How does an antibody hold a surface where charged side chains, small hydrophobic patches and exposed backbone lie side by side? Covering a polar group means stripping away its water, a cost that a new partner or good packing nearby has to repay. That is the problem at this site on the bacterial enamine deaminase RidA.

Here is the target sequence: MEKQFYSGTWQQQRAFSPAVATTGGRTLWVAGHGGLHGADKPLDGDFDGQARQAFKNLAATLEGAGGKLTDIVTMTVFIIDARYGERFIEIRKEFFPSGEYPASALITAAGFARPNMMVEIQCVAVVPE

And here is the starting antibody Fv: VH: QVQLVQSGAEVKKPGSSVKVSCKASGYDFSASFVHWVRQAPGQGLEWMGEILTESGVTDYNQRFKGRVTITADESTSTAYMELSSLRSEDTAVYYCARYGGKIPFALAIWGQGTLVTVSS VL: DIVMTQTPLSLSVTPGQPASISCRSSQSLEDEDGVTLLHWYLQKPGQSPQLLIYEVSKRASGVPDRFSGSGSGTDFTLKISRVEAEDVGVYYCMQSVYYPYTFGQGTKLEIK

Co-folded model of the target and the binder:
């Protein structure tokens, strides 16, 4: 299995790659994950808490499937308000300390399946066979 | 097979610190959480915190805020828990644990435990 | 913190007889996705805790079918249909819905 992270100009500072190429491996199609589950208390109104918890929940799901966060090749991120975009970018850097980021779109949504959700992350990963 | 093997028992004086190690084998260490749980003699279990080993992101029980540090070394597949400013009530068996392979959020795999005794 | 309260704190059981342990949480453990992260552990004398039941009612690998779990919301039960000598130890319920993860105070099971 091989991965190549394409260099961007400005995309690196926003914690994503313009493209990621893979050859081989097993593809994981990962459902959207929010951050309301697993928190130390209800995270209503706590964007940073929900975003961090969403990444931890993704890491747990990937572990169960034989993967890890760095196996994510692309993600689509939904946030409740565009003013949280910069906070999300900074939080994503915490979870990818190598600086090798997945491809990404960051989208403002009108709402989620739950009224108190503020962020949801859907992704595709490629793991070793 | 998946194993967590901890460092040996320690005797410490109040005010000092202890660093307990947890060496993992039989799985990809970088793809997991490591949790720490302690048990005072004759008492129940108390969750201390966790680390996501691939990123180094931690979360701590606020009861230990400022005194506990959890780290991981991927090159040796070893997690560490350091507890500072030790008191006699910190005398306990300290366990590391992780989730089961297909059982997220349940601590299914445990180390053998490390007895830390704090006495003058 | 979510407080987990177990009853009874100790049990003395004749071999072959049933046992039942109750666990109550200080708030609902049902998350908005309908998953309840309530687990049961057995700590045999001199050993580390071992997972018996996860997600209320699912048996961990290698756990005999005489162990069963049930419950919802705030009230949960572990049942042993026929207690055997090897079942001696302390039973803990544990929740992993909210940080910090918390355990019940334990139920010691002994053989009469």
């Amino acid at each position: 299995m091989e991965k190549q992270f394409y260099s961007g100009t400005w995309q690196q500072q926003r914690a994503f790659s313009p493209a990621v190429a893979t050859t081989g491996g097993r593809t994981l199609w990962v459902a959207g994950h929010g951050g309301l589950h697993g928190a130390d208390k209800p995270l209503d109104g706590d964007f940073d808490g929900q975003a961090r918890q969403a990444f931890k929940n993704l890491a747990a799901t990937l572990e169960g499937a034989g993967g890890k966060l760095t196996d994510i090749v692309t993600m689509t991120v939904f946030i409740i308000d565009a003013r949280y975009g910069e906070r999300f970018i900074e939080i994503r850097k915490e979870f990818f300390p190598s600086g090798e980021y997945p491809a990404s779109a960051l989208i403002t949504a009108a709402g989620f399946a739950r009224p108190n959700m503020m962020v949801e992350i859907q992704c595709v990963a490629v793991v070793p066979e | 097979q998946v194993q967590l093997v901890q460092s040996g028992a320690e005797v410490k004086k109040p005010g000092s610190s202890v660093k307990v190690s947890c060496k993992a084998s039989g799985y990809d260490f970088s793809a997991s959480f490591v949790h720490w749980v302690r048990q005072a003699p004759g008492q129940g279990l108390e969750w201390m915190g966790e680390i996501l080993t691939e990123s180094g992101v931690t979360d701590y029980n606020q009861r230990f805020k400022g005194r506990v540090t959890i780290t991981a070394d991927e090159s040796t597949s070893t997690a560490y828990m350091e507890l500072s400013s030790l008191r006699s009530e910190d005398t306990a068996v300290y366990y590391c644990a992780r989730y089961g392979g297909k059982i997220p959020f349940a601590l299914a795999i445990w180390g053998q435990g490390t007895l830390v005794t704090v006495s003058s | 913190d979510i407080v987990m309260t177990q009853t009874p704190l100790s049990l003395s059981v004749t071999p072959g007889q049933p046992a039942s342990i109750s666990c109550r949480s200080s708030q609902s453990l049902e998350d908005e996705d309908g998953v309840t992260l309530l687990h049961w552990y057995l700590q045999k004398p001199g050993q580390s805790p071992q997972l018996l039941i996860y997600e209320v009612s699912k048996r961990a690998s290698g756990v005999p079918d005489r162990f069963s779990g049930s419950g919802s919301g705030t009230d949960f039960t572990l049942k042993i249909s026929r207690v055997e000598a090897e079942d001696v130890g302390v039973y803990y319920c544990m929740q992993s819905v909210y940080y910090p993860y918390t355990f019940g105070q334990g139920t010691k099971l002994e053989i009469k």

All the structures and binding effects we discuss come from computation, and none is measured at the bench. Numbering runs sequentially along each chain, without an antibody scheme. Antibody residues are marked heavy or light, and all others belong to the target.

At the outset, the heavy chain covers a mostly helical surface, pairing charges with target Lys56, Glu63 and Lys68 and lying against Ala59, Ala60 and Phe95. The light chain meets the loops around His37 and Arg114. Each variant is built on the best design so far, which we call the template.

We begin with heavy Glu54Ile + light Tyr98Asp, and predicted affinity rises sharply. Heavy Glu54 hydrogen-bonds to the backbone of Leu69 and Thr70, whereas isoleucine simply packs against those residues and Lys68. Light position 98 leaves Lys41 without finding a steady partner, and the light chain's salt bridges to Arg114 disappear. The contacts do not explain so large a gain, but both edits enter the template.

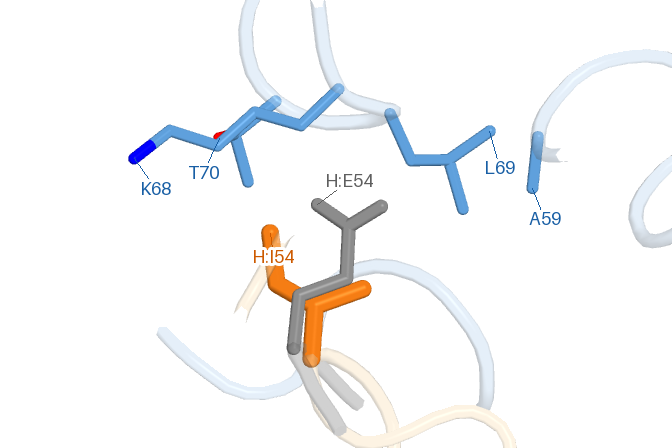
Heavy Glu54Ile beside target Lys68, Leu69 and Thr70, with the old side chain gray, the new one orange and target residues blue. Here and below, any dashes link polar atoms that lie close in one sampled model; the text counts only contacts that most of the models share.

Heavy Asp28Thr + light Asp31His + light Leu37Asn comes out far behind in the prediction. In the template, heavy Asp28 pairs with Lys68, while both light residues graze His37. Threonine cannot keep that salt bridge, which may matter, but the variant has no reliable modelled arrangement to inspect.

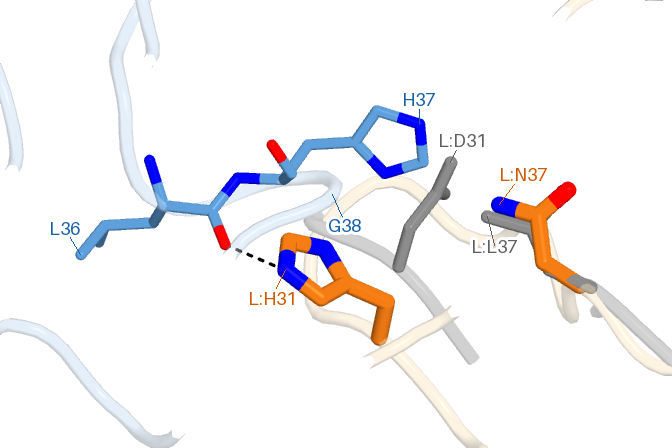
Light Asp31His + light Leu37Asn near target Leu36, His37 and Gly38.

With heavy Phe33Ile + light Tyr99Leu, predicted affinity falls steeply. The heavy ring normally rests on Lys56 and Ala59, and the light tyrosine hydrogen-bonds to Lys56. Aliphatic replacements offer neither a flat face nor a hydroxyl, a plausible cost, although the new complex cannot be placed with confidence.

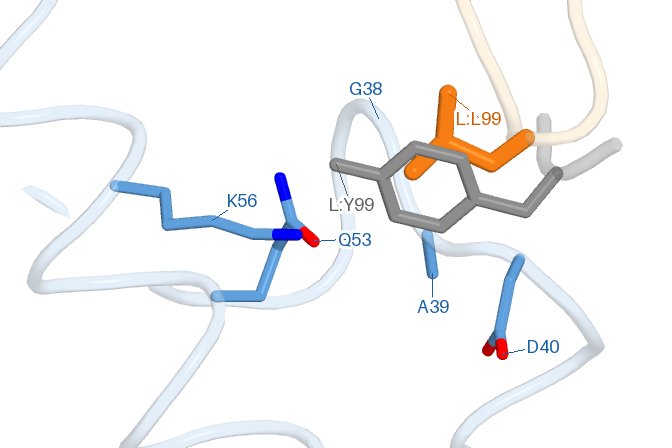
Light Tyr99Leu with target Gly38, Asp40, Gln53 and Lys56.

Next, heavy Ser55Val + heavy Gly101His + heavy Phe105Trp is predicted to destabilize the complex severely. The valine adds Pro97 to a contact with Phe95, and the tryptophan reaches Asn57 as well as Ala60. However, heavy position 101 loses its backbone hydrogen bond to Gly64, and heavy Ile54 slips off Leu69. The added bulk may disturb how the loops sit.

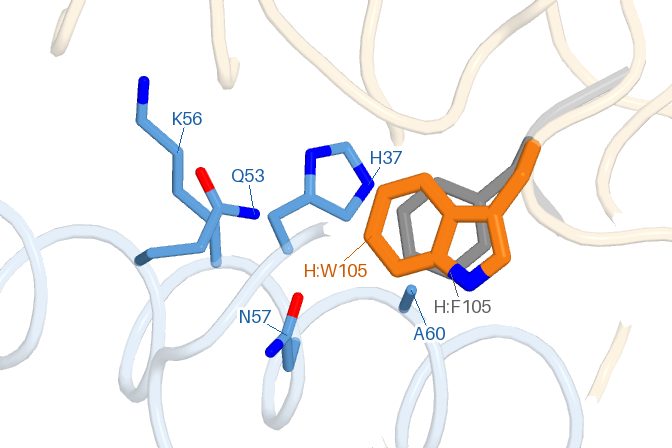
Heavy Phe105Trp among target His37, Lys56, Asn57 and Ala60.

For heavy Leu52Val + heavy Ile54Phe + light Asp98Leu, predicted affinity falls. Shortening heavy Leu52 exchanges Ala59 and Phe95 for Lys56, and the phenylalanine keeps only Leu69 of the isoleucine's partners. The light leucine finds Ala39, but this apparently cannot offset the packing lost on the heavy side.

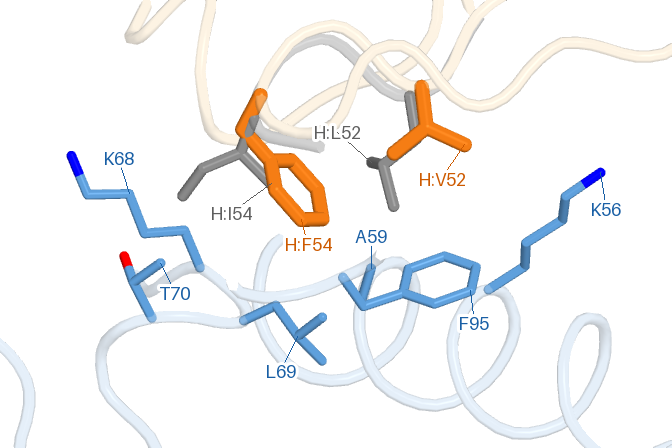
Heavy Ile54Phe + heavy Leu52Val with target Lys56, Ala59, Leu69 and Phe95.

Heavy Ala31Ser + light Val97Thr leaves predicted affinity essentially unchanged. Like the alanine, the serine only skims Ala59, Glu63, Gly67 and Lys68, while the threonine keeps a faint contact with Gly38 and adds one with His37. Similar-sized replacements seem tolerated at these loose contacts, and the template stays as it is.

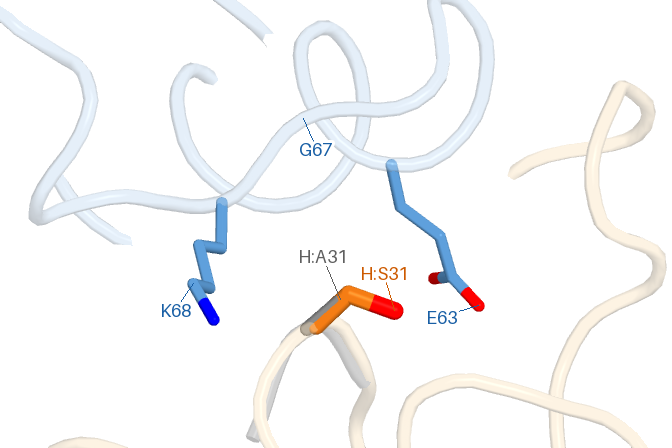
Heavy Ala31Ser beside target Glu63, Gly67 and Lys68.

Now take heavy Thr53Val + heavy Ile54Glu + heavy Pro104Lys, which comes out ahead in the prediction. The glutamate recovers its hydrogen bonds to the backbone of Leu69 and Thr70. Where the proline hardly reaches Ala60, the lysine lies against it and hydrogen-bonds to Thr61. Heavy position 53 has no steady target contact in either form, so any effect there is presumably indirect. We cannot divide the credit, and all three edits are carried forward.

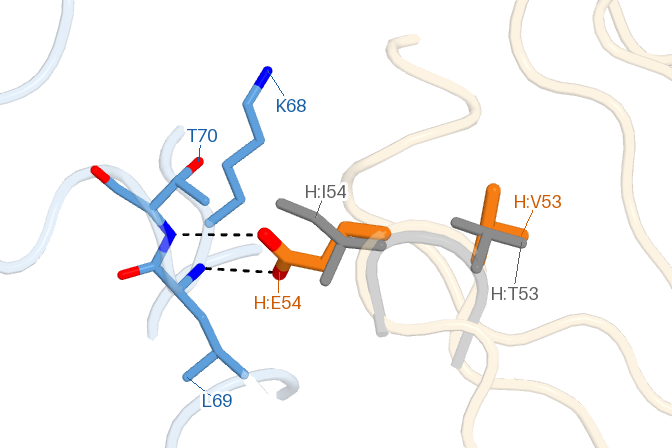
Heavy Ile54Glu + heavy Thr53Val near target Lys68, Leu69 and Thr70.

When the edits are heavy Ser32Glu + heavy Val57Lys, predicted affinity falls a long way. The serine only brushes Glu63, and glutamate puts a second negative charge beside it. The lysine turns the valine's packing against Glu94 into a salt bridge, but also approaches positively charged Arg52. Repulsion at either place could contribute, as could the loss of the bridge from heavy Asp28 to Lys68.

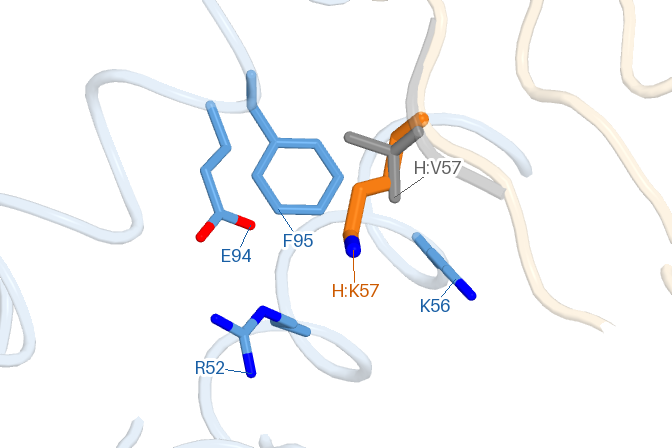
Heavy Val57Lys among target Arg52, Lys56, Glu94 and Phe95.

Heavy Ala31Asp + heavy Ser55Lys + heavy Asp59Trp is predicted to destabilize the complex greatly. The original residues meet Lys68, Phe95 and Lys56, respectively. With no dependable structure for the variant, we can only suspect the removal of a salt bridge to Lys56, or the arrival of a charge beside the Phe95 ring.

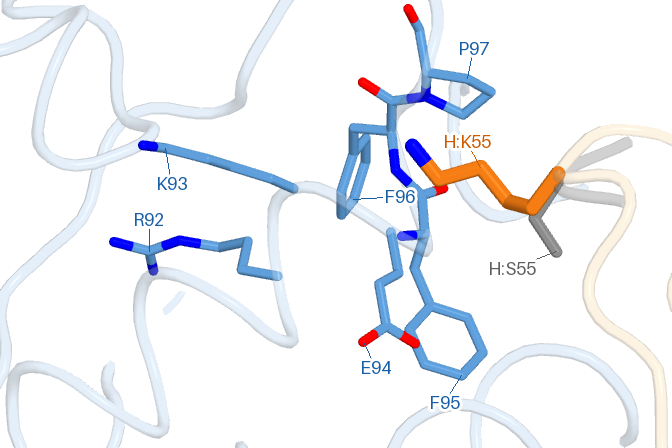
Heavy Ser55Lys, overlaid on the template's pose, near target Glu94, Phe95 and Pro97.

With heavy Glu54Val + heavy Lys104Pro, predicted affinity rises. Valine gives up the backbone hydrogen bonds and nestles against Lys68 and Thr70, while the returning proline forfeits the bond to Thr61. Elsewhere, heavy Ala31 meets Glu63, light Glu30 bonds backbone to backbone with Ala39, and light Asp98 hydrogen-bonds to His37. The benefit may therefore lie in how the whole interface settles. This variant becomes the template.

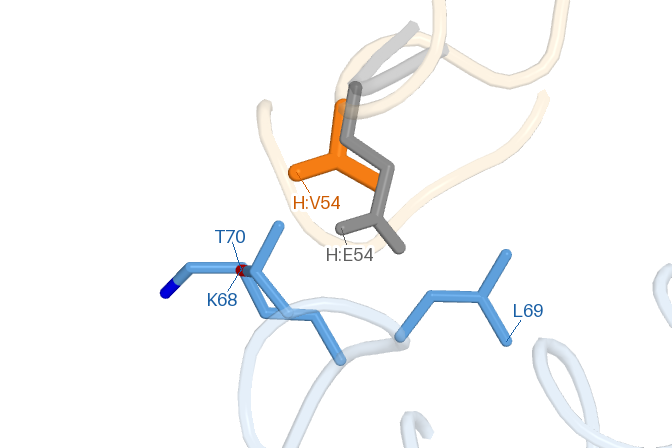
Heavy Glu54Val against target Lys68, Leu69 and Thr70.

The combination heavy Glu50Lys + heavy Phe105Met + light Glu32Thr lands far behind in the prediction. It reverses a charge paired with Lys56, removes the ring lying on Asn57 and Ala60, and shortens a residue that hydrogen-bonds to the backbone of Gly34, Gly35 and Leu36. Any of these could be costly, and the variant's geometry is too uncertain to say more.

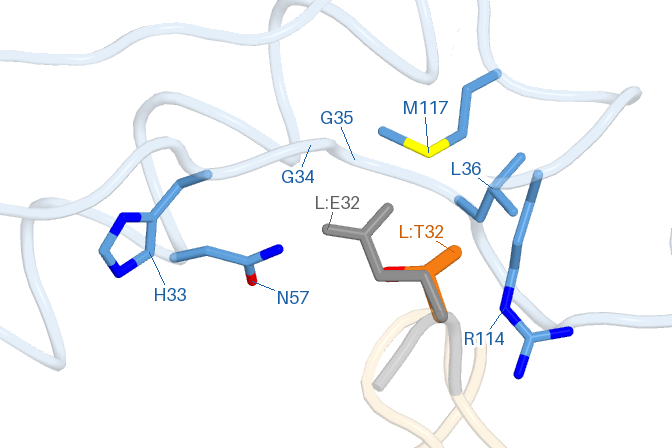
Light Glu32Thr, superimposed on the template's pose, with target Gly34, Gly35, Leu36 and Arg114.

Heavy Ser32Tyr + heavy Val54Gln brings a large fall in predicted affinity. Glutamine trades the valine's Thr70 contact for packing and a backbone hydrogen bond at Leu69. Tyrosine presses on Glu63, which the serine scarcely reaches, and the salt bridge from heavy Arg98 to Glu63 is lost. Perhaps the ring displaces that carboxylate's charged partner.

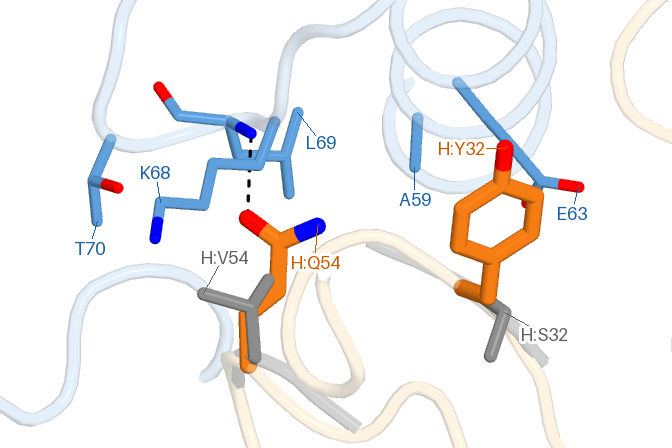
Heavy Val54Gln + heavy Ser32Tyr with target Glu63, Lys68, Leu69 and Thr70.

Consider heavy Ser55Ile + heavy Gly101Leu, which comes out behind in the prediction. Isoleucine extends beyond Phe95 to Leu69 and Pro97, but heavy Leu52 loses its own contact with Phe95, suggesting competition for space. The new leucine, like the glycine, merely grazes Gly64, so it may restrict the backbone for little return.

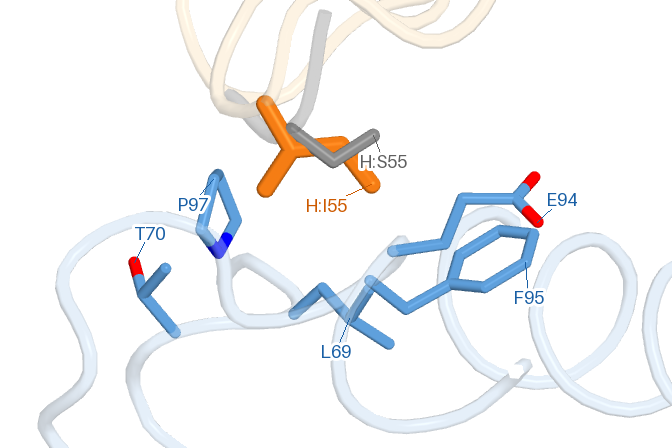
Heavy Ser55Ile among target Leu69, Phe95 and Pro97.

Together, heavy Ala31Tyr + heavy Val57His + heavy Phe105Arg are predicted to destabilize the complex strongly. Tyrosine leaves the alanine's place at Glu63 for Lys68, Leu69 and Thr70, and histidine hydrogen-bonds to Glu94 where valine packs. Arginine bonds to the Asn57 backbone but no longer covers Ala60. The antibody shifts and light-chain bonds to Gly34 and Ala39 break, so the new contacts seem to cost the overall fit.

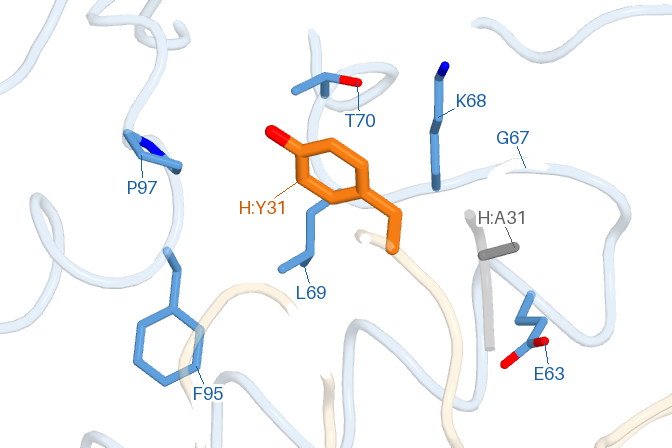
Heavy Ala31Tyr with target Glu63, Lys68, Leu69 and Thr70.

For heavy Phe33Val + heavy Leu52Ile, predicted affinity falls sharply. Isoleucine retains Ala59 and Phe95 and adds Lys56. Valine, though, makes only a backbone hydrogen bond to Glu63, where the ring spans Lys56, Ala59 and Ala60. Heavy Glu50 also loses its bridge to Lys56. The missing ring is the likelier cause, though it is not tested alone.

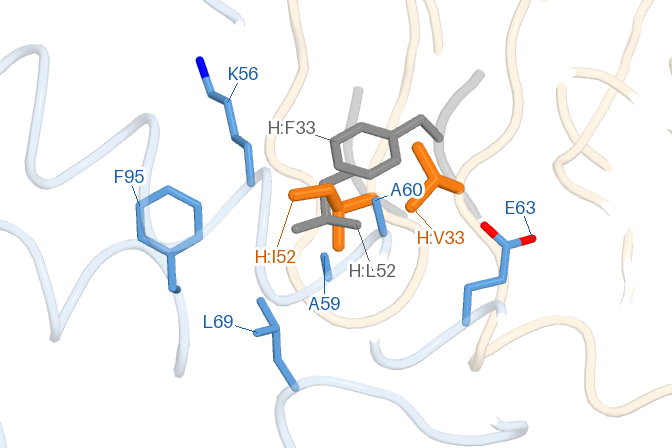
Heavy Leu52Ile + heavy Phe33Val beside target Lys56, Ala59, Ala60, Glu63 and Phe95.

Heavy Asp59Ser + heavy Phe105Leu + light Glu32Asp comes out a long way behind in the prediction. Serine reduces a salt bridge with Lys56 to a hydrogen bond, and leucine loses hold of Asn57 and Ala60. Aspartate still bonds to the Leu36 backbone but misses Gly34 and Gly35, which suggests that reach matters even when charge is preserved.

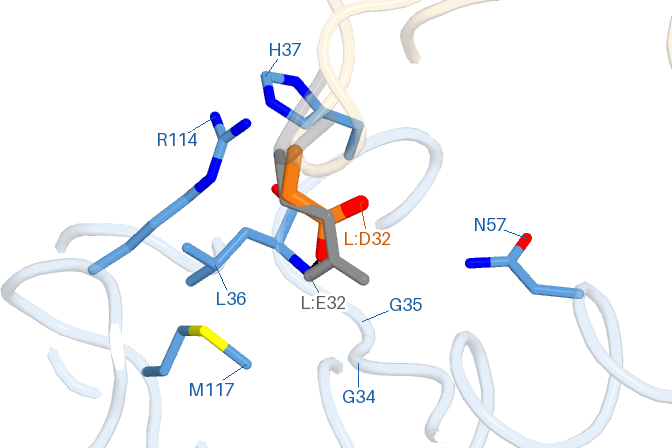
Light Glu32Asp near target Gly34, Gly35, Leu36 and Arg114.

With heavy Ala31Leu + heavy Thr58Trp + light Asp98Ser, predicted affinity falls steeply. Leucine exchanges Glu63 for Gly66, Gly67 and Lys68, while heavy position 58 has no lasting target contact before or after. In this template, light Asp98 hydrogen-bonds to His37 and forms a salt bridge with Lys41. Serine keeps neither bond, which plausibly accounts for part of the loss.

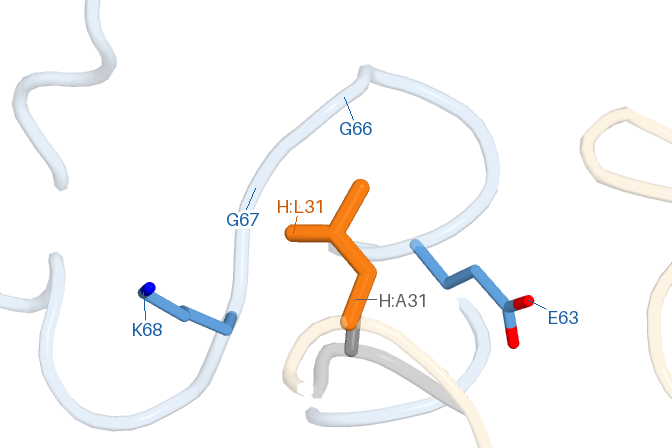
Heavy Ala31Leu beside target Glu63, Gly66, Gly67 and Lys68.

The best design overall is thus the template produced by heavy Glu54Val + heavy Lys104Pro. It differs from the start by heavy Thr53Val + heavy Glu54Val + light Tyr98Asp, comes out far ahead of it in the prediction, and has a confidently modelled interface.

Here is its sequence: VH: QVQLVQSGAEVKKPGSSVKVSCKASGYDFSASFVHWVRQAPGQGLEWMGEILVVSGVTDYNQRFKGRVTITADESTSTAYMELSSLRSEDTAVYYCARYGGKIPFALAIWGQGTLVTVSS VL: DIVMTQTPLSLSVTPGQPASISCRSSQSLEDEDGVTLLHWYLQKPGQSPQLLIYEVSKRASGVPDRFSGSGSGTDFTLKISRVEAEDVGVYYCMQSVDYPYTFGQGTKLEIK

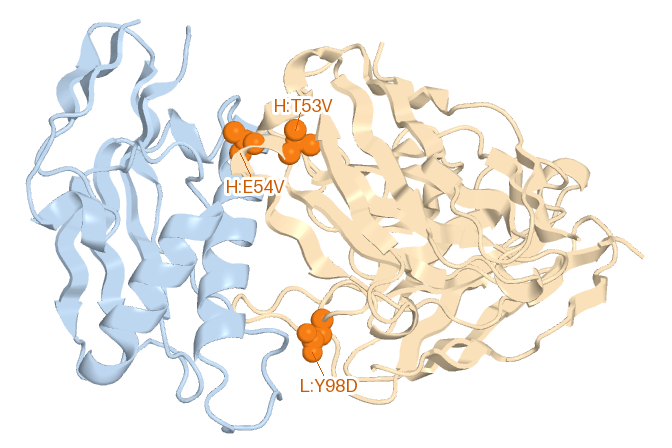
The whole final complex, with the target pale blue, the antibody pale orange and side chains that differ from the start as orange spheres.

So what does this target want? Because every variant combines edits, our reading of each position is an inference. On the helical surface, the predictions favor phenylalanines at heavy 33 and 105, whose flat faces cover the area around Ala60, with heavy Leu52 and heavy Val57 against Phe95. Around that packing they favor complementary charges: heavy Glu50 and heavy Asp59 for Lys56, heavy Asp28 for Lys68, and heavy Arg98 for Glu63.

From the light chain, they favor a glutamate at 32 long enough to reach the backbone from Gly34 to Leu36, an aspartate at 98 for His37 and Lys41, and a tyrosine at 99 to hydrogen-bond with Lys56. Heavy 54 is less clear-cut. The best design has a compact valine there, but isoleucine and glutamate each appear in a variant with a predicted gain.

Finally, the predictions favor keeping heavy 31, 32, 55 and 101 small. They argue against trimming the central rings, removing the partners of Lys56, or placing like charges beside Glu63 or Arg52. A larger side chain often touches more of this target while established contacts give way elsewhere, so judge each edit by the whole interface it leaves.